The binder covered a surface formed by a strand near the target's N-terminus, the short loops at its ends, and two neighbouring helices. The target was the plasmid stabilization system protein ParE from Duganella, and the binder was a 122-residue nanobody. All structures and binding effects described here were predicted by computation, and none was measured.

Target sequence: MTKPYSINVTHRAAAQIQRLAAWWQLNRPAASDAVSIELERAFALLAISPNLGTFARNAKLAGVRRIHLAKIHHHLYYRVRADAVDVLALWHTSRGNAPPV

Starting nanobody: DVQLVESGGGLVQPGGSLRLSCAASGFTVNSRNMGWFRQAPGKEREFIGAIIRNTDIAFYAVSVKGRFTISRDNSKNTLYLQMNSLRPEDTAVYYCAANAPDRNNLSEKDYWGQGTLVTVSS

Folding the sequences together gives this model.
């Protein structure tokens, strides 16, 4: 692949992003841009290197991967297609628990 | 009858600022993923940034991060691109773009404006 993958954001993922960004703005106002910063970095990475995320072993869809967005305490779940990445979910990491998928 | 009309382009000195407007008709600007692109002569169209529907979350190309800001004004049904600290390499035709309903792609768009020229001249 010599060409960056395009990024698709599903309606569900967009709603999850909106809710987290609103929460961050209310509860962490000194870092109100943290969600946008982390997602921008993630999308740039996935556009170039979509296969870097680990497989989400318990996901219902085949081929779902995830990456860790440590600064906002979430995993970004996605699936790679021929020329695109589908961002499927933004999911809070649980302390001491396996992530839900 | 979806239409996007850019305005606000012009000649500006390096280090200057300019705000581009994109007036939309046929849909509300909050209901769609929207973005800004530019094309310098002889080059492929370059992604500048996008704003996710129903959010204030925008993403920017590395080349403009920290200098450009995307926003919208729902009361005027208009998308904006605020450009600060302009450089000669920012010279291009700037395009506003939007997705069809239910289209999820942030960098490929379904509807395009005709463009507005920005020239940054030393």
């Amino acid at each position: 692949m010599t060409k960056p993958y395009s990024i698709n954001v599903t309606h569900r993922a967009a709603a999850q992003i909106q809710r987290l960004a609103a929460w961050w703005q209310l509860n962490r106002p000194a870092a109100s841009d943290a969600v946008s910063i982390e997602l921008e970095r993630a999308f740039a990475l996935l556009a170039i290197s979509p296969n870097l995320g680990t497989f989400a072993r318990n996901a219902k869809l085949a081929g779902v991967r995830r990456i860790h967005l440590a600064k906002i305490h979430h995993h970004l779940y996605y699936r790679v297609r021929a020329d695109a990445v589908d961002v499927l979910a933004l999911w809070h990491t649980s302390r001491g628990n396996a992530p839900p998928v | 009858d979806v239409q996007l009309v850019e305005s606000g382009g012009g000649l500006v000195q390096p280090g200057g600022s300019l705000r581009l407007s994109c007036a939309a008709s046929g849909f509300t600007v909050n209901s769609r993923n929207m973005g800004w692109f530019r094309q310098a002569p002889g080059k492929e169209r370059e992604f500048i940034g996008a704003i996710i529907r129903n959010t204030d979350i925008a993403f920017y190309a590395v080349s403009v991060k920290g200098r450009f800001t995307i926003s919208r004004d729902n009361s005027k049904n208009t998308l904006y691109l605020q450009m600060n600290s302009l450089r000669p390499e920012d010279t291009a035709v700037y395009y506003c773009a939007a997705n069809a309903p239910d289209r999820n792609n942030l960098s490929e768009k379904d509807y395009w404006g005709q463009g507005t020229l920005v020239t940054v001249s030393s």

Residues were numbered sequentially along each chain, without an antibody scheme. Every replacement was made in the binder, and each mutant was compared with its parent, the best design up to that point.

The binder bearing L106V was predicted to engage the target less tightly than the parent. This CDR3 replacement kept a hydrophobic side chain but shortened it and moved its branch next to the backbone. Lost reach might have mattered, though neither design had a reliable pose from which to read contacts.

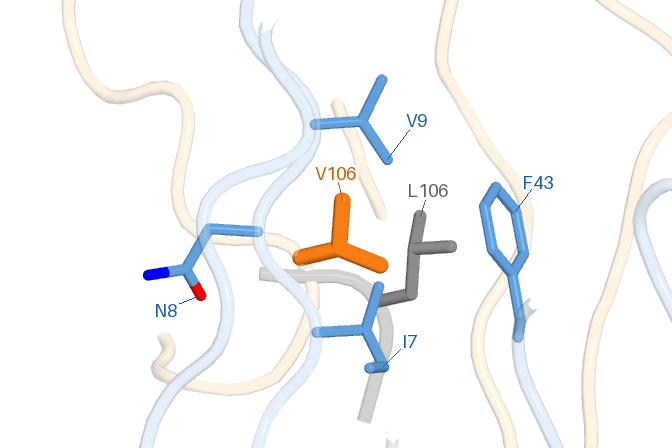
L106V, with the old side chain in gray, the new one in orange, and target I7, N8, V9 and F43 in blue. Throughout, dashed lines are the polar contacts of just the one model drawn; the description keeps to bonds found in a majority of the models.

After I57T, the binder showed a loss in predicted affinity. Threonine kept the branched shape of this CDR2 residue but was smaller and more polar. With the binding geometry uncertain before and after, a need for hydrophobic bulk was only a tentative reading.

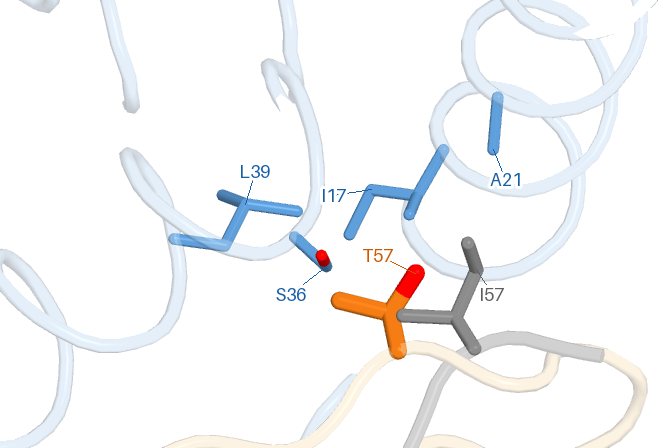
I57T with target I17, A21, S36 and L39.

When the binder took on I57S, its modelled engagement was also impaired. Serine removed even more nonpolar surface than threonine, which fitted the same reading, but again no dependable contacts were available.

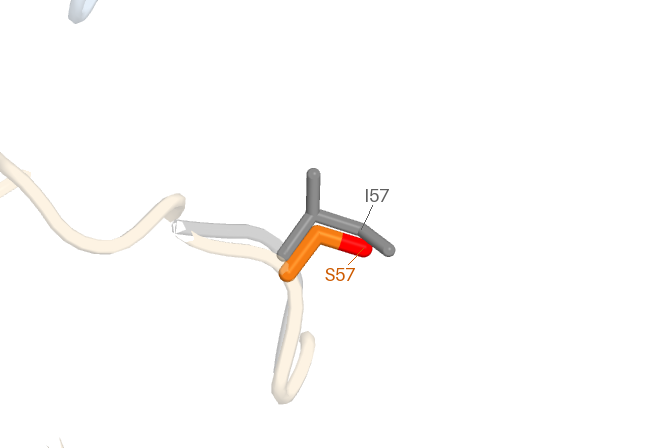
I57S, with the parent laid onto the mutant's pose.

With I52L, predicted binding held about steady, and the parent was kept. This CDR2 replacement preserved size and hydrophobicity, which may explain why it was tolerated. The pose remained unresolved.

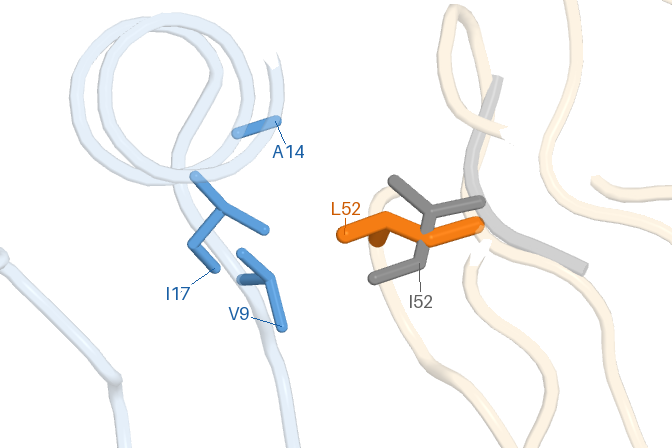
I52L with target V9, A14 and I17.

The L106F mutant was computed to bind less tightly than the parent. A larger aromatic side chain thus joined the smaller valine in ranking below leucine, suggesting that shape mattered here as well as hydrophobicity. The models were too uncertain to confirm this.

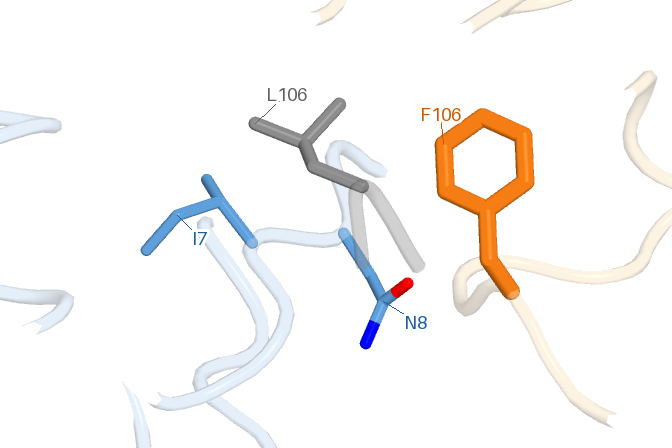
L106F with target I7 and N8, the parent laid onto the mutant's pose.

After E108M, predicted affinity fell. A negative charge in CDR3 gave way to a flexible nonpolar chain, but neither design was placed firmly enough for contacts to explain the loss.

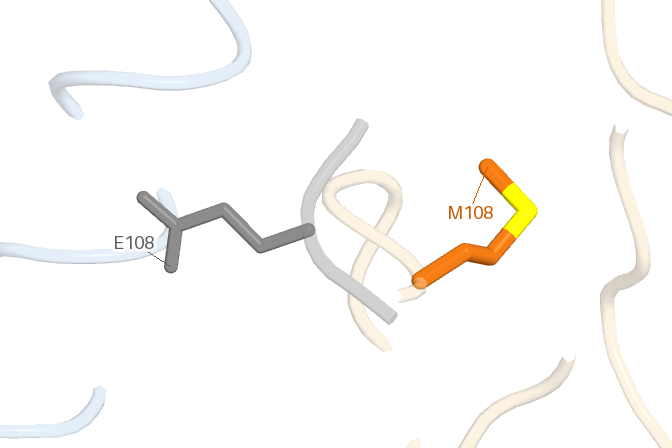
E108M, with the parent laid onto the mutant's pose.

When the binder took on R53P, its expected engagement was roughly preserved. The CDR2 arginine had no trustworthy placement in the parent, and the proline made no consistent contact with the target. The starting design remained the parent.

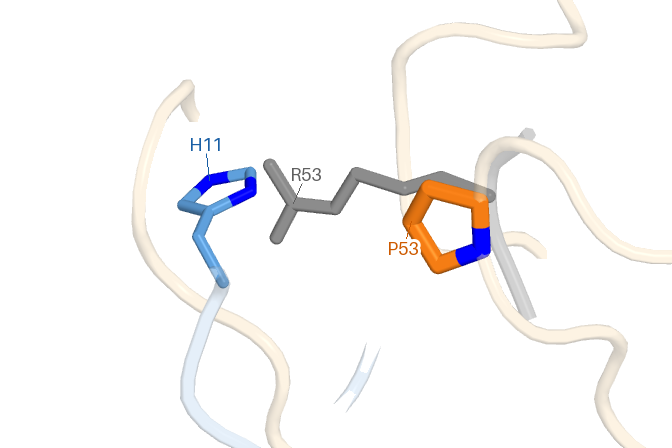
R53P with target H11.

With N54G, predicted binding improved, and this mutant became the parent. The binder now adopted a well-defined pose, in which G54 of CDR2 only grazed target Q18. So slight a contact was unlikely to account for the gain. Glycine permits backbone angles that are difficult for other residues and takes up little room, so it may have let the loop settle against the helices.

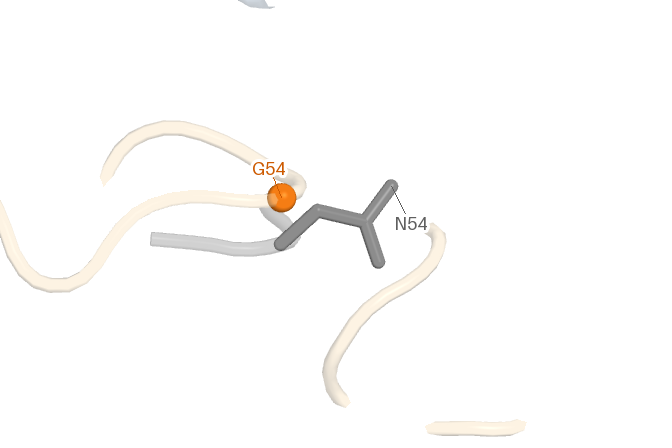
Close-up of N54G in the binder.

The binder bearing N105H was predicted to engage the target far less tightly than this parent. N105 in CDR3 had hydrogen-bonded to S6 and N8 of the target strand, with further packing and a backbone hydrogen bond to N8. With histidine, no reliable pose remained. The compact amide, both a donor and an acceptor, probably matched these polar partners in a way the bulkier ring could not.

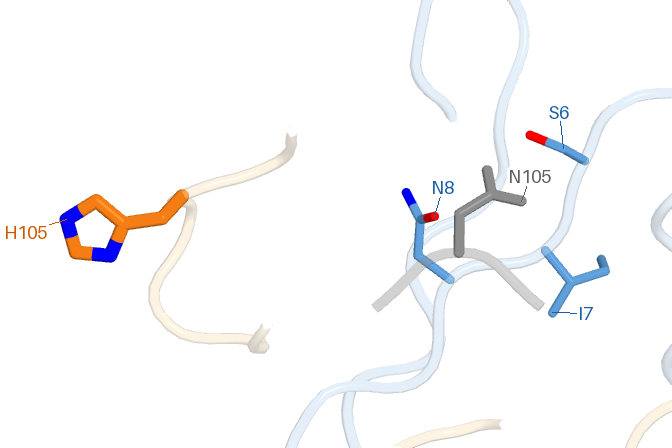
N105H with target S6, I7 and N8, the mutant laid onto the parent's pose.

After N104T, the binder lost predicted affinity. Both residues at this CDR3 position paired backbone to backbone with target V9 and packed against it. Threonine also reached target T10, and the backbone of binder P101 gained a hydrogen bond to target H11. However, binder L106 lost its packing against target F43, a hydrophobic contact that may have been worth more than the additions.

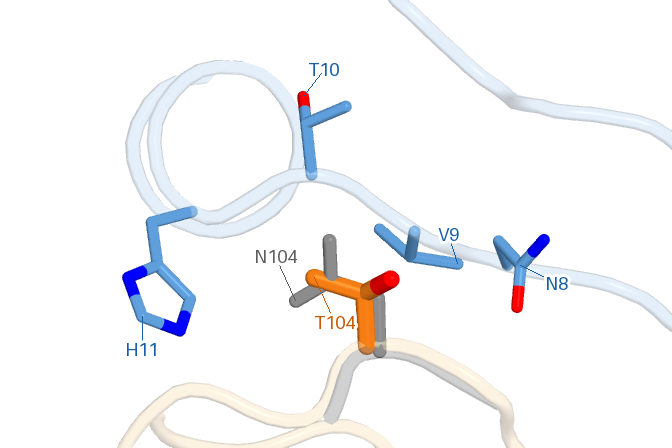
N104T with target N8, V9, T10 and H11.

When the binder took on R53A, its modelled engagement was impaired. R53 had lain against target H11 and hydrogen-bonded to it, whereas the alanine mutant had no dependable pose. Proline had been tolerated here before N54G, so the arginine perhaps contributed only once CDR2 was seated.

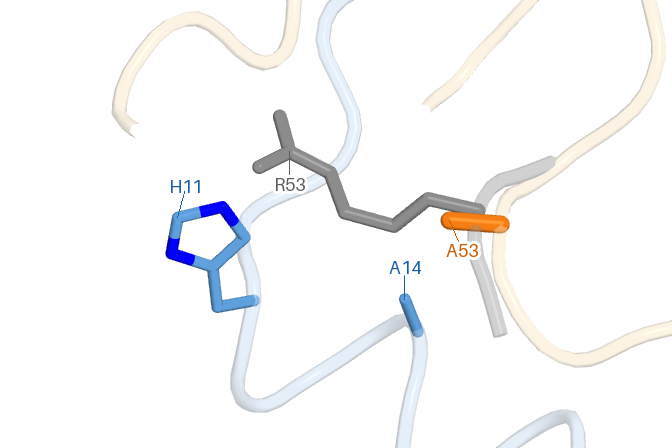
R53A with target H11 and A14.

With S107Q, computed binding improved, and the replacement was carried forward alongside N54G. Serine at this CDR3 position had merely brushed target S6. Glutamine packed against that residue and hydrogen-bonded to the backbone of target I7. Its extra length apparently brought a polar group within reach of the strand's main chain.

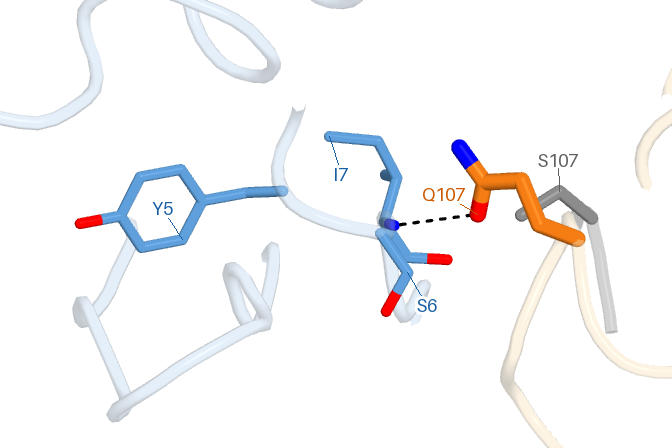
S107Q with target Y5, S6 and I7.

The binder bearing I57S, now made in this new parent, was predicted to bind far less tightly. I57 had packed against target I17, S36 and L39, bridging the two helices, and serine hardly reached them. The pose shifted, and binder Y60 came to rest against target E40, evidently without making up the loss. Together with the earlier threonine and serine mutants, this pointed to a need for a substantial nonpolar side chain.

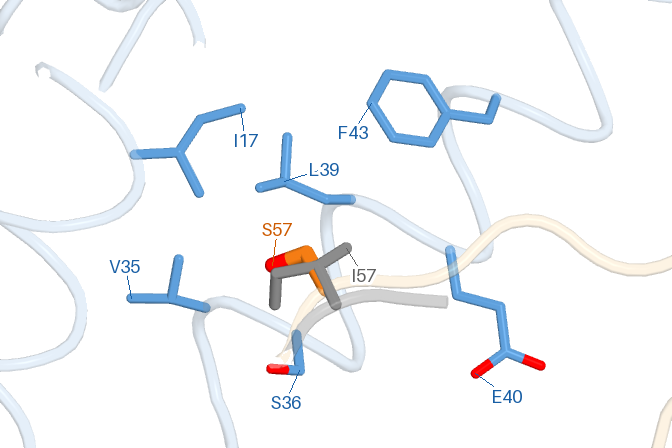
I57S with target I17, V35, S36, L39, E40 and F43.

After P101H, predicted affinity dropped. The CDR3 proline had only skimmed target H11, and histidine found no stable partner. In the shifted pose, binder N33 gained hydrogen bonds to target N8 and the V9 backbone, and packed against V9. Meanwhile, binder I57, F59 and N104 lost packing against target S36, A44 and N8, respectively. Proline may therefore have served mainly to hold the loop's shape.

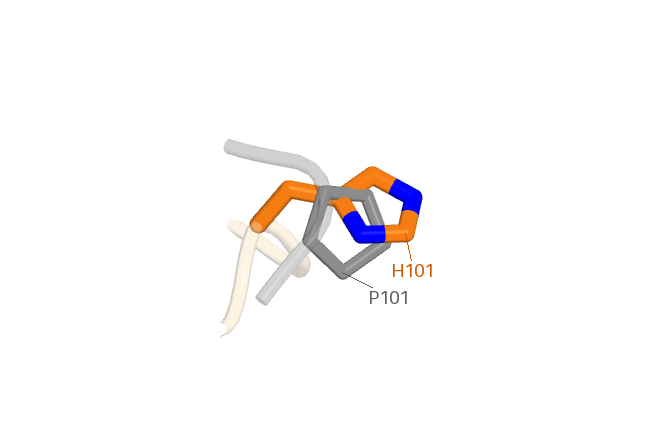
P101H, with the parent laid onto the mutant's pose.

When the binder took on N33H, its predicted engagement was greatly enhanced, and the mutant became the parent. N33 in CDR1 had made no persistent contact. Histidine hydrogen-bonded to the backbone of target V9 and packed against that residue, while binder R53 gained packing against target A14. The ring plausibly suited this spot because it offered both a polar nitrogen for the main chain and a flat surface for the valine.

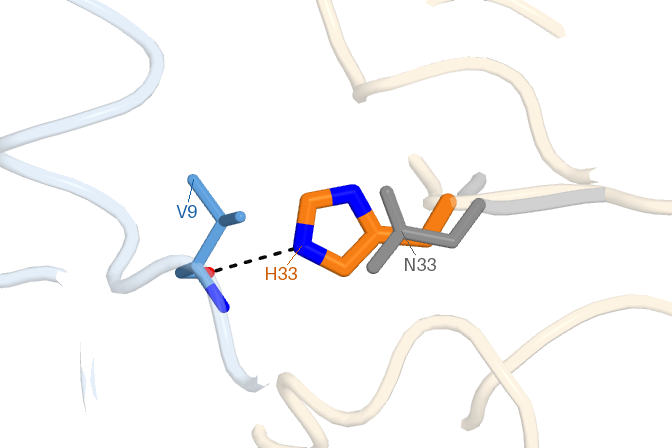
N33H with target V9.

With R53Y, modelled binding deteriorated. Tyrosine retained the packing against target H11 and A14 but lacked arginine's hydrogen bond to H11. Taken with the alanine mutant, this suggested that the seated loop benefited from that polar contact and that bulk alone was insufficient.

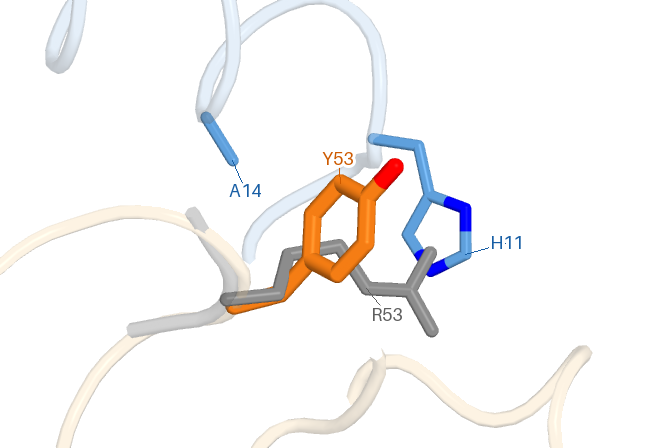
R53Y with target H11 and A14.

The I52N mutant was predicted to engage the target far less tightly than the parent. I52 had packed against target V9, A14 and F43, a hydrophobic patch where the strand met the helices. Asparagine made only glancing contact with V9 and F43, and a new hydrogen bond from binder Q107 to the backbone of target Y5 did not compensate. Since leucine had been tolerated in the starting design, nonpolar character seemed more important than exact branching.

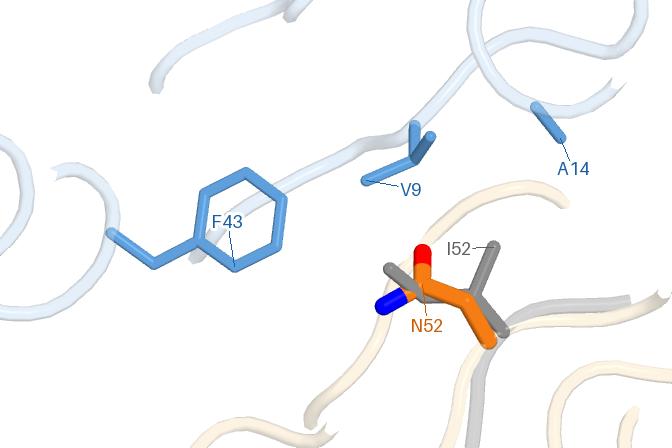
I52N with target V9, A14 and F43.

After N104T, this time in the parent carrying H33 and Q107, predicted affinity was about unchanged, and the replacement was not kept. Threonine preserved the backbone pairing with target V9 and the packing against V9 and T10, giving up only the packing against target N8. No loss at binder L106 accompanied it, which might explain the milder outcome than before.

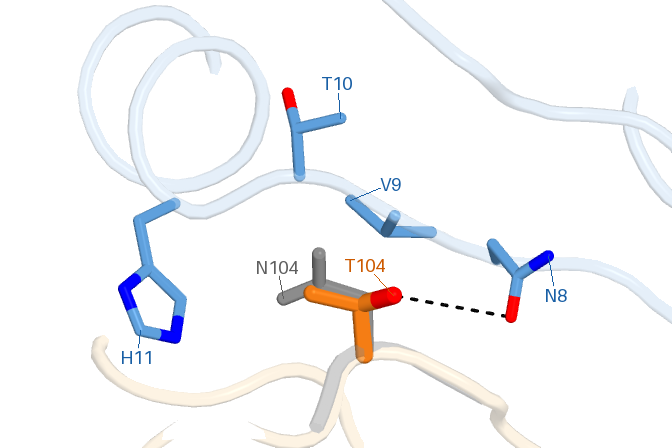
N104T with target N8, V9, T10 and H11.

The highest-ranked design was N33H+N54G+S107Q, which had a confidently modelled interface and was predicted to bind far better than the start.

Final nanobody: DVQLVESGGGLVQPGGSLRLSCAASGFTVNSRHMGWFRQAPGKEREFIGAIIRGTDIAFYAVSVKGRFTISRDNSKNTLYLQMNSLRPEDTAVYYCAANAPDRNNLQEKDYWGQGTLVTVSS

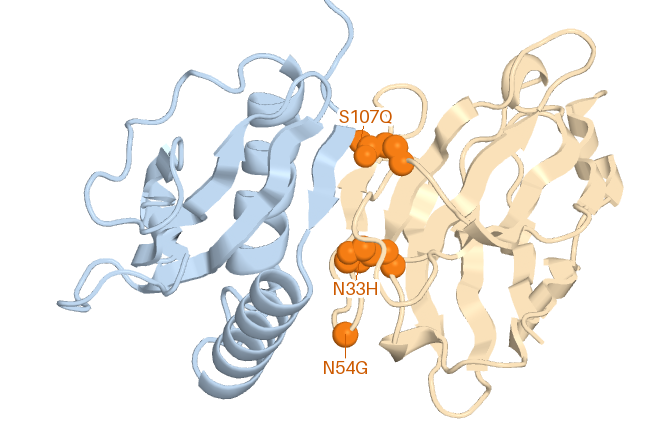
The whole final complex, with the target in pale blue, the binder in pale orange, and the replacements N33H+N54G+S107Q as orange spheres.

Along the target strand, the predictions favored backbone pairing supported by well-fitted polar side chains. Binder N104 and L106 paired with the main chain of target V9 and I7, while the amide of binder N105 bonded to target S6 and N8. Histidine at binder position 33 and glutamine at 107 reached target backbone that shorter residues had missed in their parents. Leucine was preferred to valine or phenylalanine at 106, although that comparison came from uncertain poses.

Across the helices, the predictions favored hydrophobic side chains from CDR2. Binder I52 covered target V9, A14 and F43, and binder I57 covered target V35, S36 and L39. Binder R53 supplied both packing and a hydrogen bond at target H11, with glycine beside it at 54, probably for loop geometry. Binder F59 lay against target F43 and A44, and binder T55 against target I17 and Q18, though neither was varied.

The largest predicted penalties came from polar residues at binder positions 52 and 57 and from histidine at 105. The models also disfavored alanine or tyrosine at 53, histidine at 101 and methionine at 108, while threonine at 104 was neutral at best.